# Nanobody design against toxin ParE1/3/4 from Hyphomicrobiales

Target sequence: MRHIRWSTAAEADFDEIITFIAAANHVAAEKIEQLIEDRVDRLRDFPNLGRIGKPENTRELLIIGTPYFAVYILDSDPLVLRILHGAQRWPPTDPE

Starting nanobody, numbered sequentially along the chain: QVQLVESGGGSVQAGGSLRLSCAASGTTSNIYLVGWFRQAPGKEREGVAALIPSSGGTYYADSVKGRFTVSLDNAKNTVYLQMNSLKPEDTALYYCAADLLVKDGDTKSGTWAYWGQGTQVTVSA

Co-folded model of the target and the binder:
Amino acid sequence: MRHIRWSTAAEADFDEIITFIAAANHVAAEKIEQLIEDRVDRLRDFPNLGRIGKPENTRELLIIGTPYFAVYILDSDPLVLRILHGAQRWPPTDPE
Amino acid sequence: QVQLVESGGGSVQAGGSLRLSCAASGTTSNIYLVGWFRQAPGKEREGVAALIPSSGGTYYADSVKGRFTVSLDNAKNTVYLQMNSLKPEDTALYYCAADLLVKDGDTKSGTWAYWGQGTQVTVSA
Repeated sequence: MRHIRWSTAAEADFDEIITFIAAANHVAAEKIEQLIEDRVDRLRDFPNLGRIGKPENTRELLIIGTPYFAVYILDSDPLVLRILHGAQRWPPTDPE
Repeated sequence: QVQLVESGGGSVQAGGSLRLSCAASGTTSNIYLVGWFRQAPGKEREGVAALIPSSGGTYYADSVKGRFTVSLDNAKNTVYLQMNSLKPEDTALYYCAADLLVKDGDTKSGTWAYWGQGTQVTVSA
């Protein structure tokens, strides 16, 4: 059975998303939290479920039921790099 | 809430073909992902192919890519696994499983919500 690994950046993204939503609607925040966890957990069985990503060697998993997607790399185990809103640019930094 | 019934298993010679069916009933509009799994004696269960009903996206394990095709018949709420060029190492008990768009308090996070009982595929040399 594969393990899902989360980078520090992905954990921070997740926390920021949930905190933002919870400020307005705690019930919605819990639902989104569950959906993100559940969708990412499917990578245990189907690690290639995400489409080929823009940066080399990355994949992107749409988290259906939310406006978010997970960016991950696939080695022996999936490593989630970021959780981003669909409107955000990726890569989000240099070169801008 | 969702029931899954596999069918179409059987015995074939290497190089042959079989089509498995996973008929879903119940609240099928709540299905996010259908996965086909297999387990051979003494081995761990492994994911073989998957389909997302809303988009039609399909995914395959490397060991079956090019030989197996997963598809959906929306009118029958049935997912098919077409297995071509079968090899003895494809011999296993095949299961379908479903995960949900919306989970309530009775469906645990991180698990596949529903499983079928399985259908046996045996490929002889």

All structures and binding outcomes here reflect computed predictions of the interface, and none has been tested experimentally.

## Step 1: G to N at position 35, Y to H at position 59

These replacements, in CDR1 and CDR2, were predicted to weaken binding greatly. Binder G35 had grazed target F46, while Y59 had rested against target N48 and L49. The variant had no reliable pose to explain the loss, so the starting design remained the incumbent.

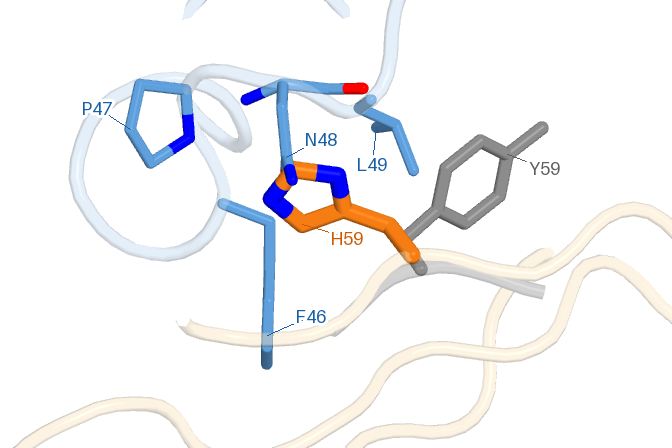
Y to H at position 59, overlaid on the earlier pose near target F46, N48 and L49, with the old side chain gray, the new one orange and the target blue. Only one of the repeated predictions is pictured each time, with dashes for its possible hydrogen bonds; the text goes by what most predictions agree on, which may be fewer bonds.

## Step 2: Y to N at position 32, I to R at position 52

This CDR1 and CDR2 pair was predicted to strengthen binding and became the incumbent. N32 only brushed target R39 and I64, where tyrosine had packed, and R52, like isoleucine, lightly touched target L49 and I64. Binder K103 stopped packing on target D38 but no longer sat near positive R42. Reduced repulsion may have helped, though neither replacement can be credited alone.

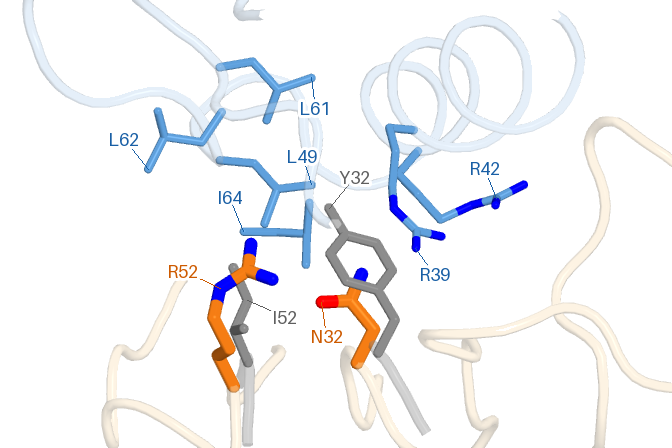
Y to N at position 32 and I to R at position 52, near target R39, L49 and I64.

## Step 3: L to I at position 33, S to T at position 109

Binding was predicted to weaken, and both replacements were dropped. In CDR1, I33 packed against target L49 as leucine had. In CDR3, T109 lost serine's hydrogen bonds to target Q34 and D38. Both side chains branch near the backbone, which may have fitted poorly, but the contacts do not settle the cause.

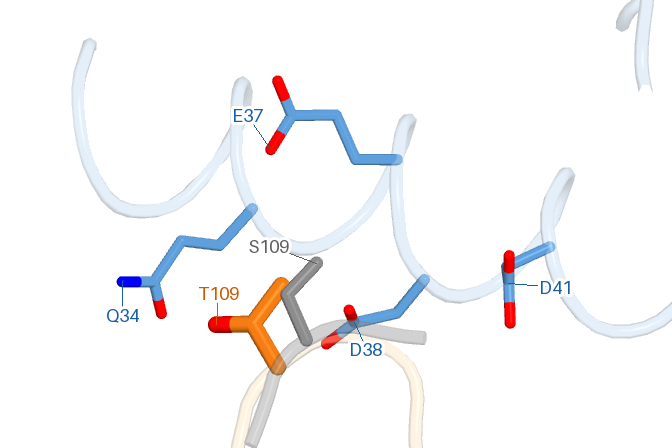
S to T at position 109, beside target Q34, E37 and D38.

## Step 4: L to W at position 33, W to V at position 112

The pair was predicted to weaken binding sharply and left no dependable pose. Binder L33 had lain against target L49, while W112 in CDR3 had packed on target R42 and F46 and hydrogen-bonded to D45. Valine can supply neither that broad surface nor that bond, although crowding at position 33 could also have been responsible.

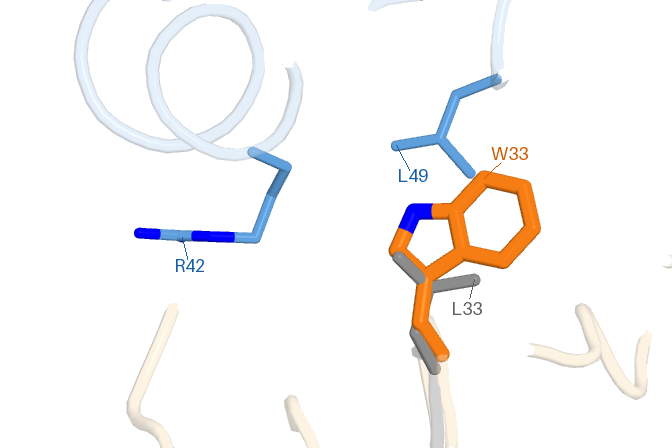
L to W at position 33, overlaid on the earlier pose near target R42 and L49.

## Step 5: S to P at position 109

This single replacement was predicted to strengthen binding and was carried forward. Proline gave up the hydrogen bonds to target Q34 and D38 and only grazed D41, so those bonds were apparently dispensable. Its ring restricts the backbone and may have steadied CDR3 in a suitable shape.

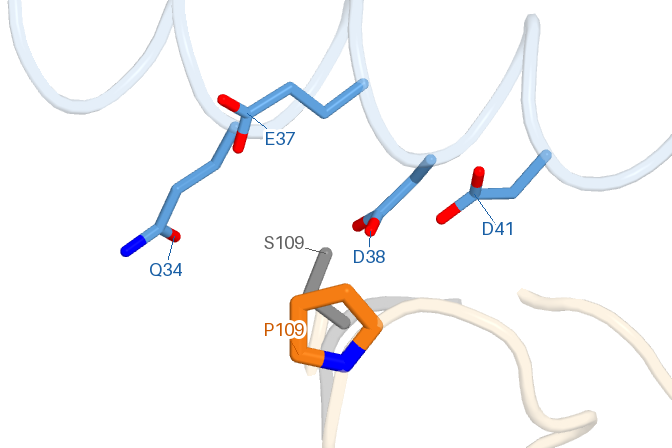
S to P at position 109, near target Q34, D38 and D41.

## Step 6: R to E at position 52

Reversing this charge was predicted to weaken binding greatly. E52 still packed against target I64 and gained a salt bridge with R39, but binder L100 and L101 lost their backbone hydrogen bonds to that arginine. Glutamate may have drawn R39 away from CDR3. The incumbent kept R52.

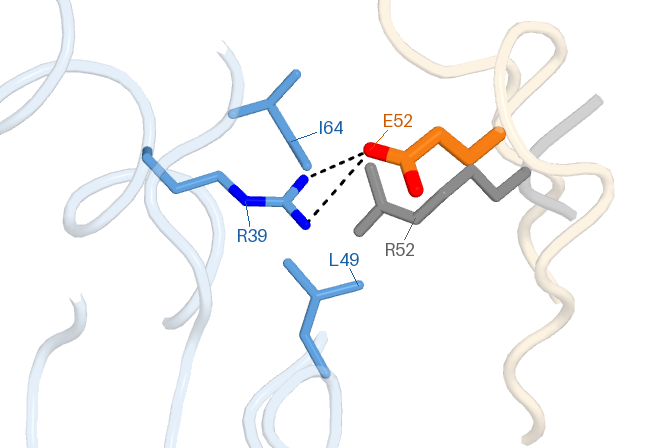
R to E at position 52, near target R39, L49 and I64.

## Step 7: Y to W at position 59, T to W at position 111

The two tryptophans were predicted to weaken binding severely and were discarded. Binder Y59 had packed on target N48 and L49, and the T111 backbone in CDR3 had hydrogen-bonded to target R42. The pose shifted, placing W59 against target W90, P91, P92 and P95, and W111 against target K54, E60 and L84. The original site may have lacked room for the added bulk.

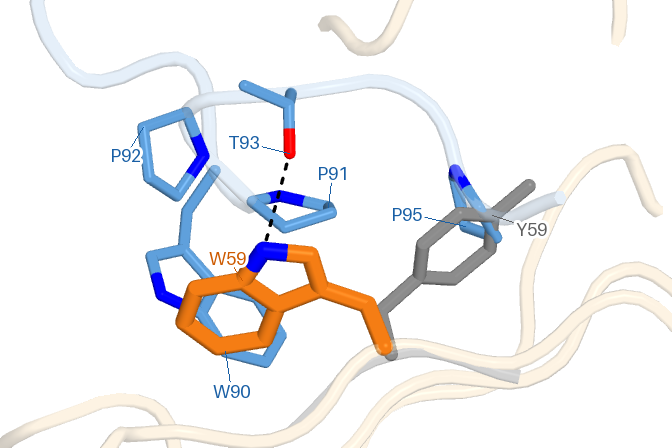
Y to W at position 59, with the old binder overlaid on the new pose near target W90, P91, P92, T93 and P95.

## Step 8: R to I at position 52, G to L at position 56

These CDR2 replacements were predicted to weaken binding markedly. I52 lost arginine's packing against target I64, perhaps for lack of reach, and position 56 made no lasting contact either way. The incumbent stood.

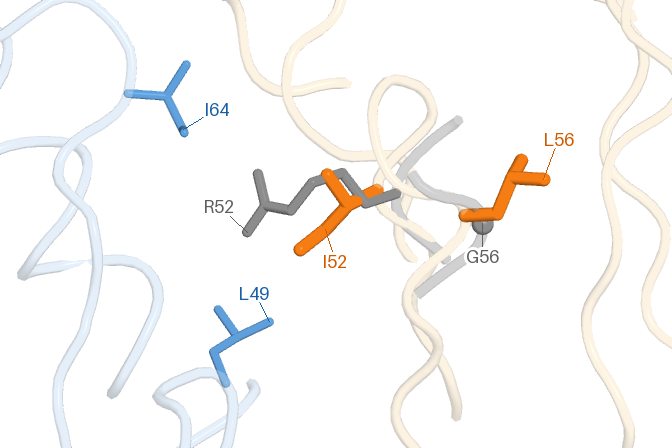
R to I at position 52 and G to L at position 56, near target L49 and I64.

## Step 9: N to Y at position 32, G to L at position 56

Predicted binding weakened, and neither replacement was kept. Y32 regained its packing on target R39 and I64, while L56 again found no partner. In CDR3, the G110 backbone switched its hydrogen bond from target D41 to R42, and T111 lost its own to R42.

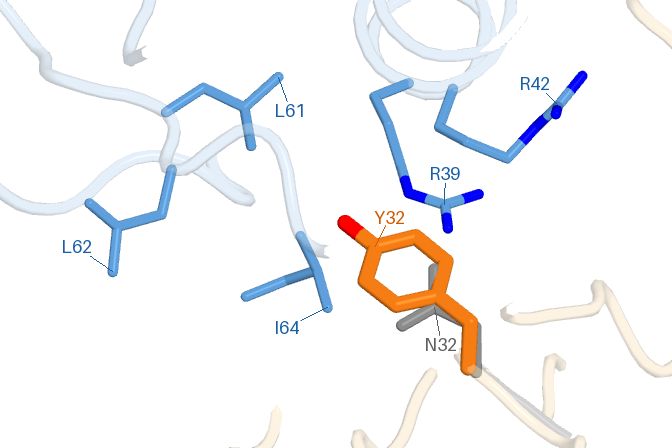
N to Y at position 32, near target R39, R42 and I64.

## Step 10: N to Y at position 32, G to A at position 57

This combination was predicted to weaken binding. Y32 packed as in step 9, and position 57 in CDR2 had no steady contact before or after. Binder K103 came close to target R42, a potentially repulsive pairing, and T111 again lost its backbone bond. The incumbent was unchanged.

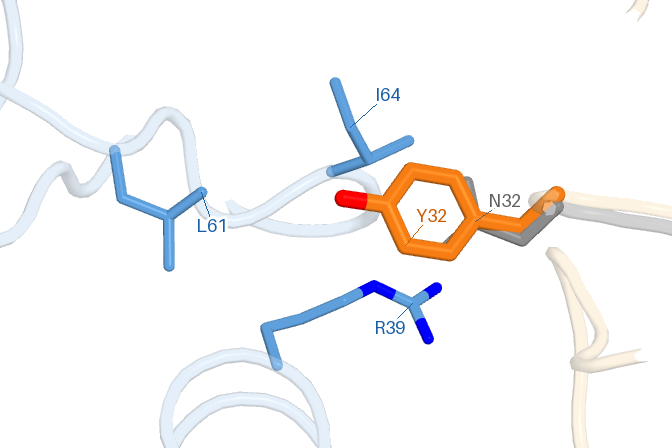
N to Y at position 32, beside target R39, L61 and I64.

## Step 11: G to E at position 110

On its own, this CDR3 replacement was predicted to weaken binding drastically, and no credible pose emerged. The G110 backbone had hydrogen-bonded to target D41. Glutamate probably brought unwelcome bulk and negative charge near that aspartate, or disfavored a bend that glycine allowed. G110 stayed.

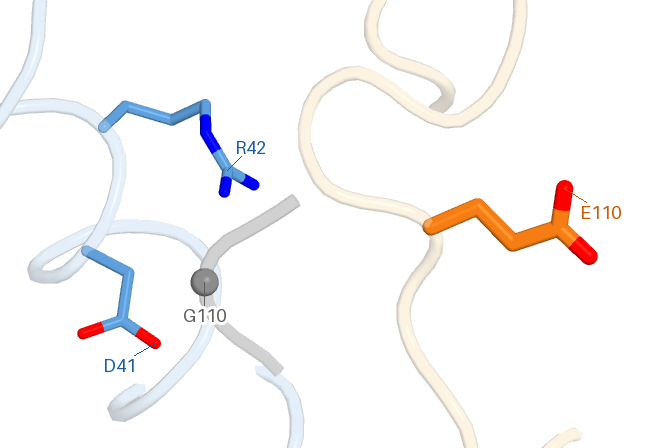
G to E at position 110, overlaid on the earlier pose near target D41 and R42.

## Step 12: N to Y at position 32, V to D at position 102

Together these were predicted to weaken binding and were set aside. In CDR3, D102 formed a salt bridge with target K31, where valine had made no steady contact, and Y32 packed on target R39 and I64. These gains evidently did not offset the costs, which may have included T111's lost backbone bond to target R42.

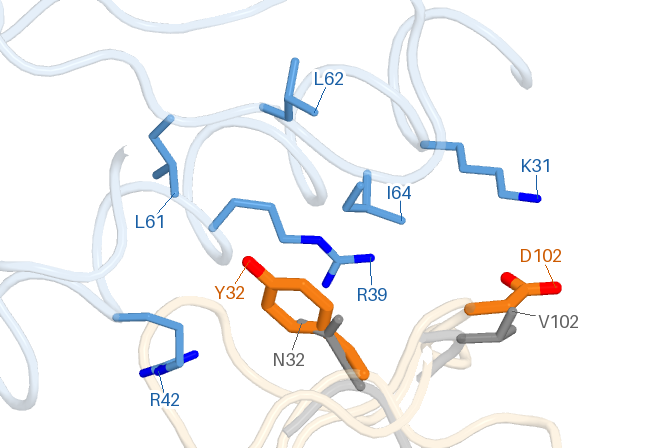
N to Y at position 32 and V to D at position 102, near target K31, R39 and I64.

## Step 13: R to Y at position 52, P to H at position 109

Binding was predicted to weaken greatly, so the incumbent held. Y52 packed on target L49 instead of I64. H109, reaching farther than proline, lay against target E37 and hydrogen-bonded to D38. However, binder G110 and T111 lost their backbone bonds to the target helix, suggesting a disturbed loop.

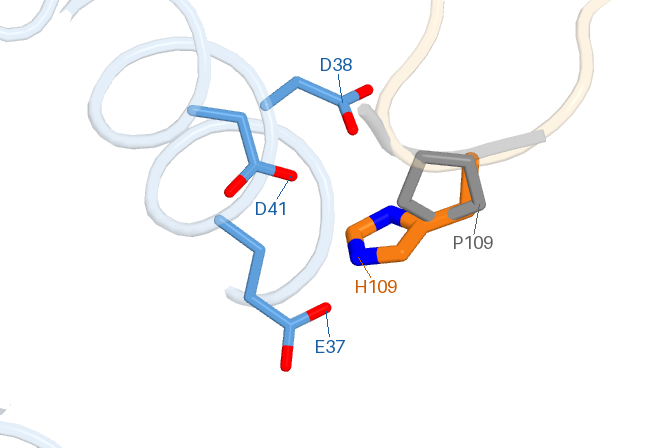
P to H at position 109, beside target E37, D38 and D41.

## Step 14: N to Y at position 32, L to I at position 101

This pair was predicted to weaken binding substantially and was not retained. Y32 again packed on target R39 and I64, and I101 in CDR3 preserved leucine's backbone bond to R39. Binder K103 now sat near both target R39 and R42, so charge repulsion may have contributed.

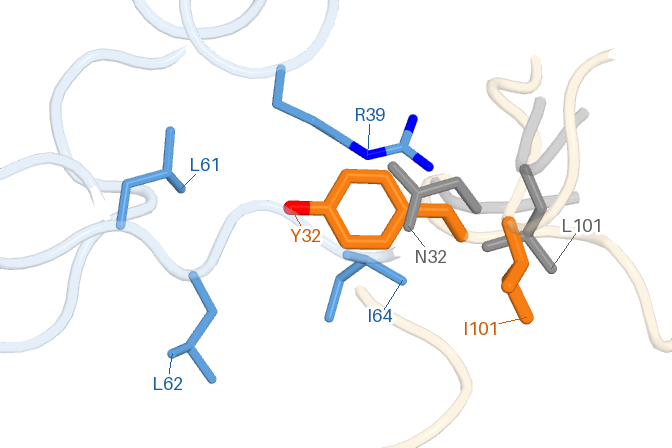
N to Y at position 32 and L to I at position 101, near target R39 and I64.

## Step 15: R to F at position 52, T to V at position 111

The replacements were predicted to weaken binding strongly, leaving the incumbent in place. Like tyrosine earlier, F52 exchanged target I64 for L49, hinting that a ring was a poor substitute for arginine. V111 only grazed target R42 and lacked threonine's backbone bond to it.

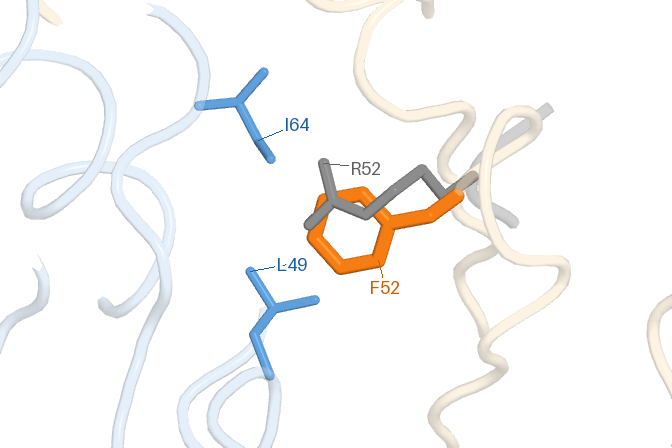
R to F at position 52, near target L49 and I64.

## Step 16: K to R at position 103, T to E at position 111

These CDR3 replacements were predicted to strengthen binding and entered the incumbent. R103 kept lysine's salt bridge with target D38 and added packing on Q34 and D38, plausibly through its broader charged head. E111 only brushed target R42, whose backbone partner became binder G110 instead. The two contributions were not separated.

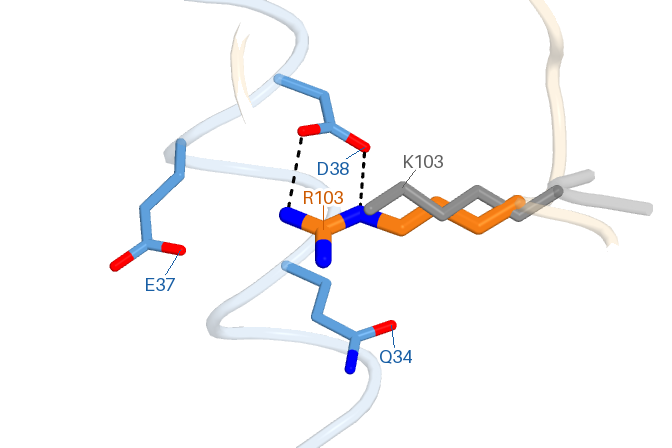
K to R at position 103, beside target Q34, E37 and D38.

## Overall best design

The best design carried N32, R52, R103, P109 and E111. It had a confidently modelled interface and was predicted to bind far more strongly than the start.

Final sequence: QVQLVESGGGSVQAGGSLRLSCAASGTTSNINLVGWFRQAPGKEREGVAALRPSSGGTYYADSVKGRFTVSLDNAKNTVYLQMNSLKPEDTALYYCAADLLVRDGDTKPGEWAYWGQGTQVTVSA

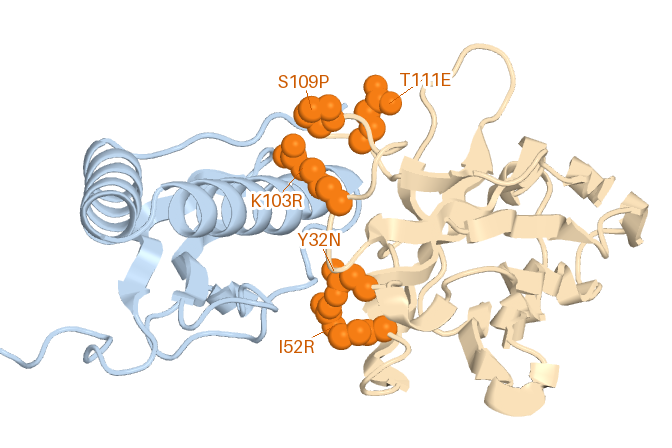
The final complex, with the target pale blue, the binder pale orange and side chains differing from the start as orange spheres.

## What the target wants from a binder

The predictions favored a CDR3 fitted along the target helix from Q34 to D45. Binder D99 paired with target R42, R103 paired with target D38, and W112 covered target R42 and F46 while bonding to D45. The backbones of binder L100 and L101 held target R39. Proline at 109 and glycine at 110 were preferred, each supported by a single-replacement step.

Nearby, the target's nonpolar loop residues were matched by nonpolar or aromatic side chains: binder F37 and A50 against F46, and binder L33 and Y59 against L49. Small, polar N32 and long, positive R52 were favored, although position 32 was never changed alone.

The predictions argued against glutamate at 52 or 110 and, less conclusively, against rings at 52, tryptophan at 33, 59 or 111, and shrinking W112. New salt bridges did not guarantee improvement, particularly when the CDR3 backbone lost its hold on target R39.